# Shaping a minibinder against a Paenibacillus iron-sulfur cluster biosynthesis protein

The target, an iron-sulfur cluster biosynthesis family protein from Paenibacillus (possibly one domain of it): MDLQFTEPALQAIMNRGVDEHAVIKLAYDTEGCGCAVNGVPALWIMTEEDLSSSDELISSNAPCPIFIHRQHAVFYEDYLTLDLTADKSFRLYGRGQTYSNHVRCEDKRLR

The starting design, a 64-residue minibinder: NHLLKKILEIHEERFQIIKHFYMKYFEKAEKGGEGAEEIVEILKKLLKRQMKIIRILRKILANQ

Here is the predicted structure of the unmutated complex.
């Protein structure tokens, strides 16, 4: 499984102040209400200590390690792209579909 | 287009049911439940099939 950040998306992530202890989790919110079949993807900036034993490293060009929960990996294609739209929203898509045009990025380190 | 919308709704409901059982059996498999890993693998295949069907139906409806 691979997540490629476009250059604008990389800069947006770096502007969030990712340090040597930061990791990013691609979260899949299954509690979403409404008609979303694939759930609601989100980016969680966390520390390594916040990871669980079910979180697994994925390939990426990001400046920090990227993780996904093993239970959620089935909902994504093997090759994903994260882009930053003109509205400064993150867009997650694969070869076959767009998962979201508005992926929230939450910095869990600030809690 | 009404028929295709109804078919899509049926598949979306079916996907939610399969996802519910997938989440349940995934947790059972992590706890060492007998036979749960085989059930998880079957449910993964069903989920991938439903997601593909839903994607195709949504694409058809968007193109009208």
């Amino acid at each position: 499984m691979d997540l490629q950040f476009t250059e604008p998306a990389l800069q947006a992530i770096m502007n969030r102040g990712v340090d040597e202890h930061a990791v990013i989790k691609l979260a899949y919110d299954t509690e979403g209400c409404g008609c979303a079949v694939n759930g609601v993807p989100a980016l969680w900036i966390m520390t390594e200590e916040d990871l669980s034993s079910s979180d697994e490293l994925i390939s990426s060009n990001a400046p920090c390690p990227i993780f996904i929960h093993r239970q959620h990996a089935v909902f994504y294609e093997d090759y994903l792209t994260l882009d930053l739209t003109a509205d400064k929203s993150f867009r997650l898509y694969g070869r076959g579909q767009t998962y979201s045009n508005h992926v929230r990025c939450e910095d869990k380190r600030l809690r | 287009n009404h028929l295709l919308k109804k078919i899509l709704e049926i598949h979306e409901e079916r996907f939610q049911i399969i996802k519910h059982f997938y989440m349940k059996y995934f947790e059972k498999a992590e706890k060492g439940g007998e036979g749960a890993e085989e059930i998880v693998e079957i449910l993964k295949k069903l989920l991938k099939r439903q997601m593909k069907i839903i994607r195709i139906l949504r694409k058809i409806l968007a193109n009208q």

The site centred on a short target helix, R70 to F75, flanked by loops carrying V37 and G96–Q97. The binder's first helix ran from target V37 past F75 to R70, and its second lay against V74, F75 and the G96–Q97 loop. All structures and shifts in binding described here were computed, not measured. Each variant was made from the best design so far, called the working design, and compared with it.

## The flanks of the site

The first variant was F26W/R55Y. Binder F26 had rested against target R70 and Q71, and binder R55 against G96 and Q97. The modelled interface after F26W/R55Y was plausibly more stable, and this became the working design.

W26 kept the old contacts and reached target H69, while Y55 stayed on G96 and Q97. Elsewhere, binder K48 gained a hydrogen bond to the backbone of target V74, and binder E30 lost one to S54. Broad aromatic rings may have covered these flanks better, though the credit belonged to the pair.

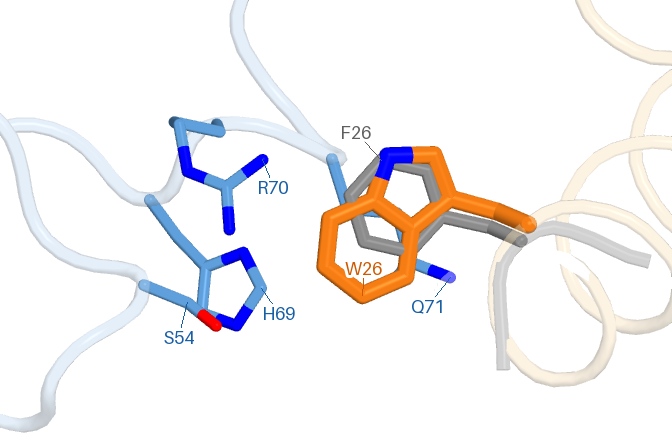
F26W beside target S54, H69, R70 and Q71, with the old side chain in gray, the new one in orange and the target's residues in blue. Only one of the repeated predictions is pictured each time, with dashes for its possible hydrogen bonds; the discussion ignores those that don't recur across predictions.

## Around V74, F75 and V37

In F15Q/L47E, binder F15 had touched target F75, and binder L47 both V74 and F75. The predicted call was much worse. The variant could not be placed reliably on the target, and the working design stood. Putting polar groups against two greasy side chains probably cost hydrophobic contact, and burying a glutamate would be especially expensive.

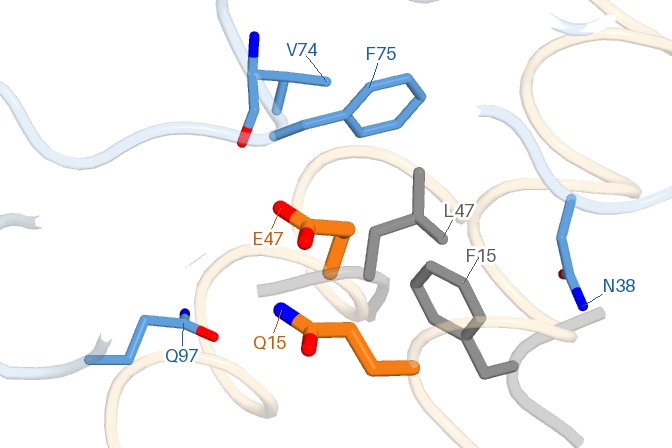
L47E and F15Q with target N38, V74, F75 and Q97.

E27R/K48E reversed two charges. Binder E27 had only grazed target Q71, whereas K48 lay against V74 and hydrogen-bonded to its backbone. What the pair produced was far weaker predicted binding, and it was dropped. No dependable bound arrangement emerged. Glutamate cannot donate a hydrogen bond to a backbone carbonyl as lysine can, which made K48E the likelier cause, though it was not tested alone.

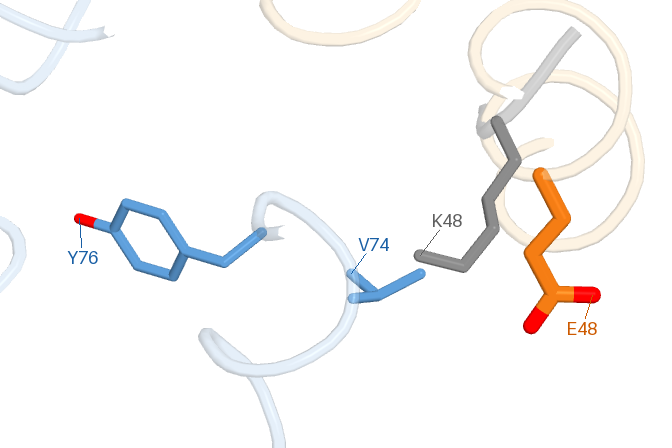
K48E near target V74 and Y76.

Next came Q16D/L47M. Binder Q16 had brushed target V37 and N38, and L47 sat on V74 and F75. The interface after these changes was predicted to be less stable, so neither was kept. Its geometry was uncertain. Aspartate may have been too short to engage the loop, or flexible methionine may have fitted less snugly than leucine.

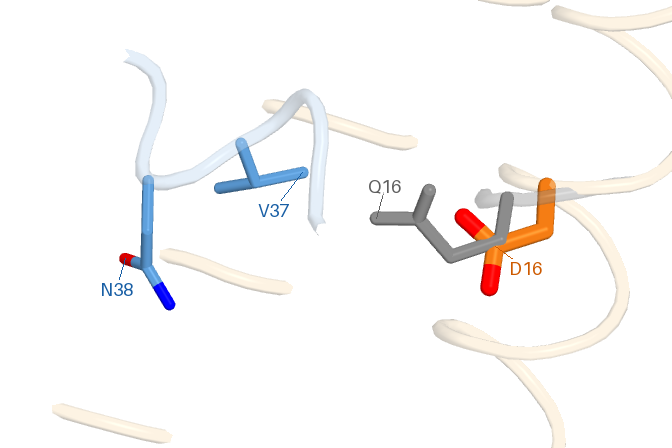
Q16D beside target V37 and N38.

M51L changed a single binder residue, one that had leaned on target F75. The computed call was worse, and methionine stayed. With no trustworthy placement, the reason could only be inferred. Both residues are hydrophobic, but an unbranched methionine can bend around an aromatic ring in ways that leucine cannot.

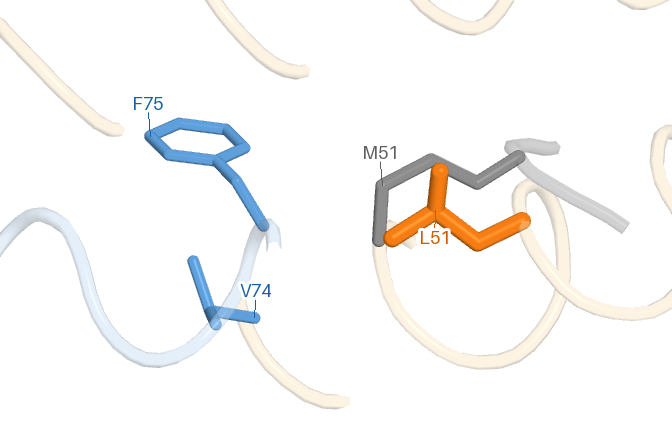
M51L with target V74 and F75.

## Along the R70–F75 helix and beside Q97

In Y22F/E30G, binder Y22 had touched target Q71, V74 and F75 and hydrogen-bonded to the Q71 backbone, while E30 formed a salt bridge with R70. What the changes produced in the model was much weaker binding, and they were set aside. The binder found no settled position. It had lost both the tyrosine hydroxyl and the charge facing R70, and glycine tends to loosen a helix. Any of these could have mattered.

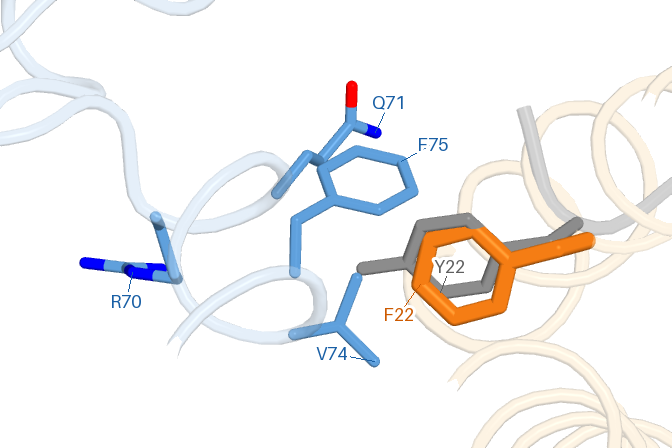
Y22F among target R70, Q71, V74 and F75.

F15L/Y55F altered the binder rings lying on target F75 and on G96–Q97, respectively. The computed interface was plausibly less stable, leaving the working design unchanged. No reliable contacts could be read. Leucine offers less surface than phenylalanine, and the hydroxyl at 55 may have suited the polar loop, but the two effects were not separated.

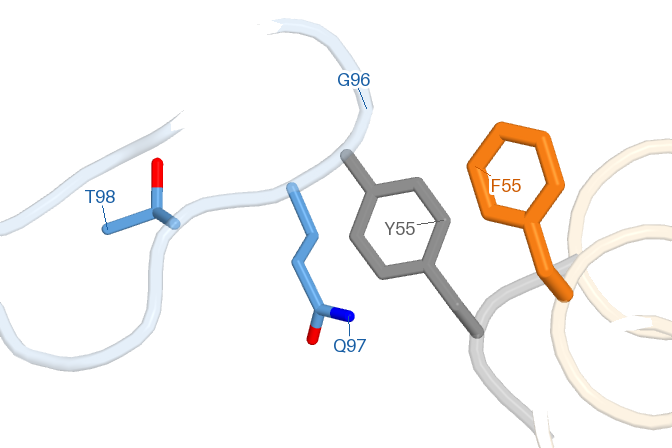
Y55F next to target G96, Q97 and T98.

K44F/K48Q replaced two binder lysines that touched target V74, with K48 also bonding to its backbone. The predicted call was far worse, and both lysines were retained. The complex was poorly defined. Both variants that removed K48 fared badly, which suggested a need for its long, charged side chain. Each carried a second change, however, and here the bulk of F44 might have been responsible.

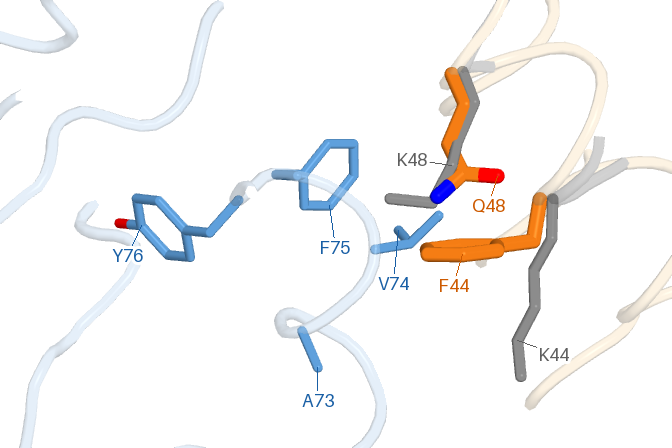
K48Q and K44F with target A73, V74, F75 and Y76, the variant laid onto the earlier design's pose.

W26Y exchanged the binder ring that covered target H69, R70 and Q71. What it produced was weaker predicted binding, so tryptophan was kept. The variant's position on the target was unclear. As a lone change, it showed that tryptophan was favored over tyrosine here, perhaps because its larger ring system covered more of the long R70 and Q71 side chains.

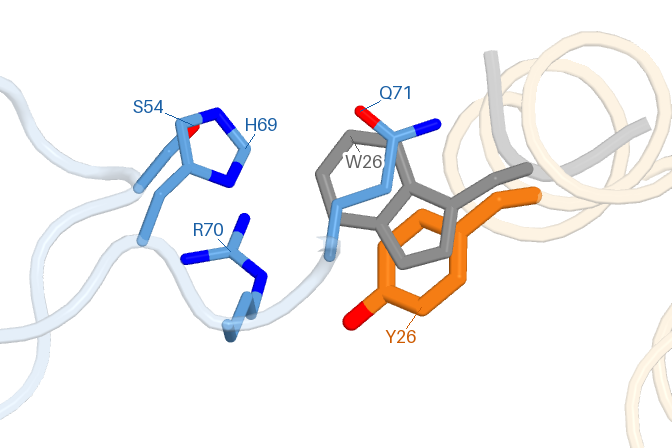
W26Y near target S54, H69, R70 and Q71.

## The C35–N38 loop

In Q16E/K19V, binder Q16 had made only glancing contact with target V37 and N38. Binder K19 touched F75 and, in the working design, hydrogen-bonded to the V37 backbone. The modelled interface after Q16E/K19V was plausibly more stable, and both changes were carried forward.

E16 lay along target C35, A36 and V37 and hydrogen-bonded to the backbone of the latter two, while V19 nestled against A36 and F75. Elsewhere on the binder, F15 reached A36, I54 met V37 and R58 bonded to N38, although L47 lost touch with F75. A carboxylate is a good acceptor for backbone NH groups, and the small valine may have let the loop approach. Neither change was tried alone.

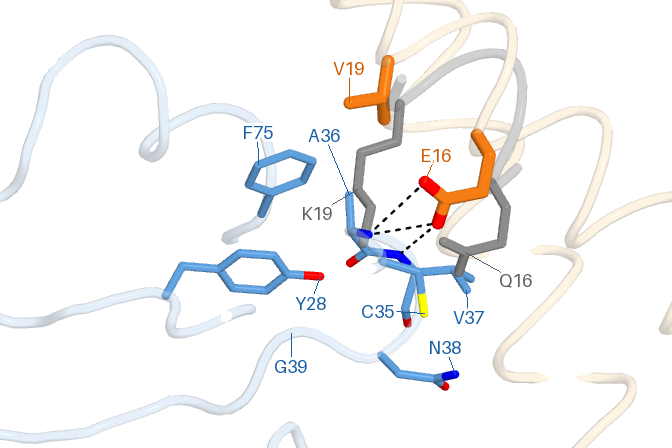
Q16E and K19V with target Y28, C35, A36, V37, N38, G39 and F75.

E16R/L47F changed the binder glutamate bonded to the A36–V37 backbone and the leucine resting on target V74. The computed call was much worse, and the variant was discarded. It had no convincing bound position. Arginine cannot stand in as a hydrogen-bond acceptor, and phenylalanine may have crowded V74.

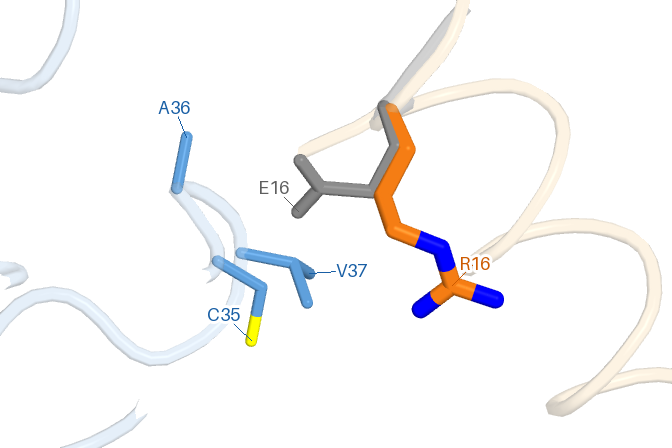
E16R beside target C35, A36 and V37, the variant laid onto the earlier design's pose.

## Facing Q71

M23Y replaced a binder methionine that touched target Q71 and F75. What it produced was far tighter predicted binding, and it became the working design. Y23 lay against Q71 and no longer touched F75, so the contacts did not explain the size of the gain. Possibly a rigid ring made a better surface for the glutamine than a mobile methionine did.

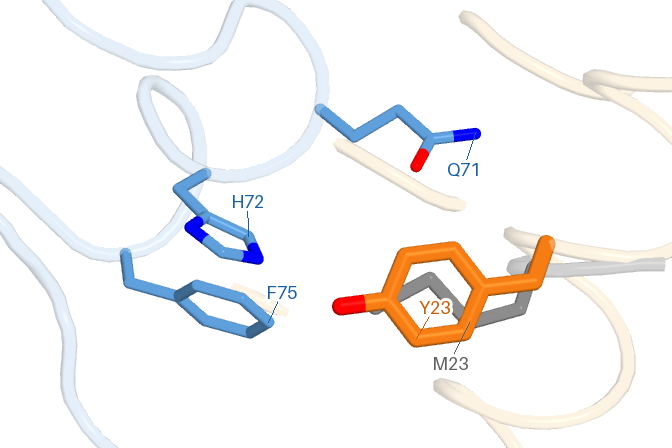
M23Y with target Q71, H72 and F75.

E27D shortened a binder side chain that by then had no consistent contact with the target. The modelled interface was plausibly as stable as before, and E27 remained. D27 merely skimmed target Q71. Swapping one acid for another at the rim probably left little to gain or lose.

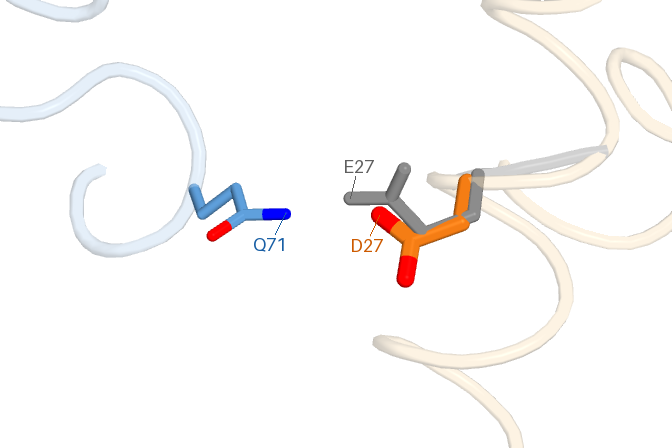
E27D near target Q71.

## Either side of F75

In V19L/L47W, binder V19 had touched target A36 and F75, and L47 had touched V74. The predicted call was far worse, and neither change was adopted. The binder could not be positioned with any certainty. Both side chains had grown, and either might have held the helices away from the target.

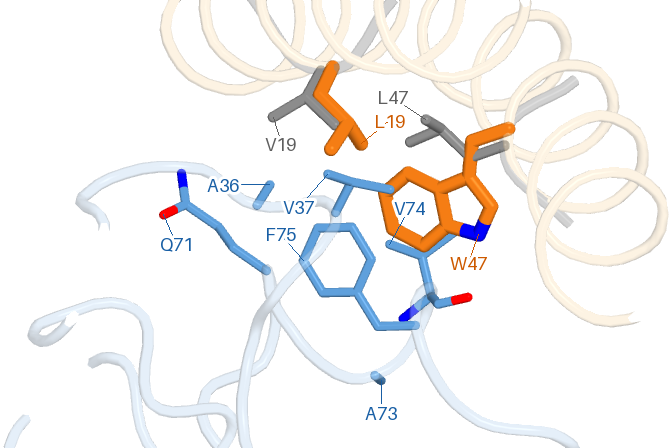
L47W and V19L with target A36, V37, Q71, A73, V74 and F75, the variant laid onto the earlier design's pose.

L47I rearranged the binder side chain on target V74 without changing its size. What it produced was tighter predicted binding, and it joined the working design. I47 touched F75 as well as V74, and binder Y55 gained contact with target T98. Branching nearer the backbone seemed to fit this spot better. That agreed with the poorer results for glutamate, methionine, phenylalanine and tryptophan here, although each of those had come with another change.

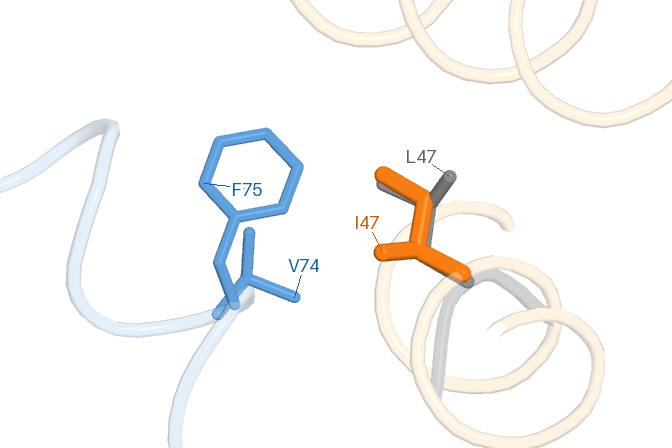
L47I against target V74 and F75.

V19F put a ring in place of the binder valine lying against target A36 and F75. The interface after V19F was predicted to be much less stable, and valine stayed. F19 touched the same residues, and binder Y23 even gained a hydrogen bond to target H72, so the contacts alone did not account for the loss. Crowding was a reasonable inference, since valine had also been favored over lysine and leucine in the paired variants.

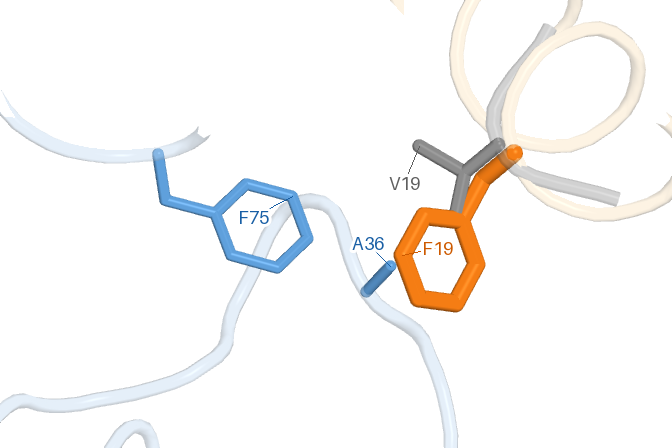
V19F with target A36 and F75.

## What the target wants

The best design overall carried Q16E/K19V/M23Y/F26W/L47I/R55Y. It was predicted to bind far better than the start, with a confidently modelled interface.

Its sequence was: NHLLKKILEIHEERFEIIVHFYYKYWEKAEKGGEGAEEIVEILKKLIKRQMKIIYILRKILANQ

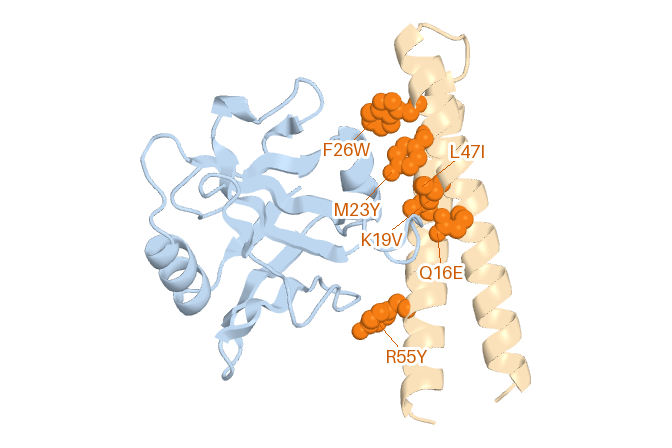
The whole final complex, with the target in pale blue, the binder in pale orange and the side chains that differ from the start as orange spheres.

The predictions favored a closely fitted hydrophobic centre around target V74 and F75, made of binder F15, a small V19, a beta-branched I47 and a flexible M51. Along the target helix they favored aromatics, with Y22 and Y23 on Q71 and W26 across R70 and Q71. The single changes gave the clearest evidence, at binder positions 19, 23, 26, 47 and 51.

Around this centre, the favored design bonded to the target backbone through E16 at A36 and V37, Y22 at Q71, K48 at V74 and Y76, and Y55 at T98. Binder E30 paired with target R70, and R58 with N38. Support for these residues came from paired changes or from contacts alone, so their individual weights remained uncertain.

The predictions disfavored extra bulk at binder position 19 and, less certainly, bulk at 47, polar groups in the centre, and the loss of those backbone partners. Even leucine for M51 or tyrosine for W26 was predicted to weaken binding, whereas the rim position 27 accepted either acid.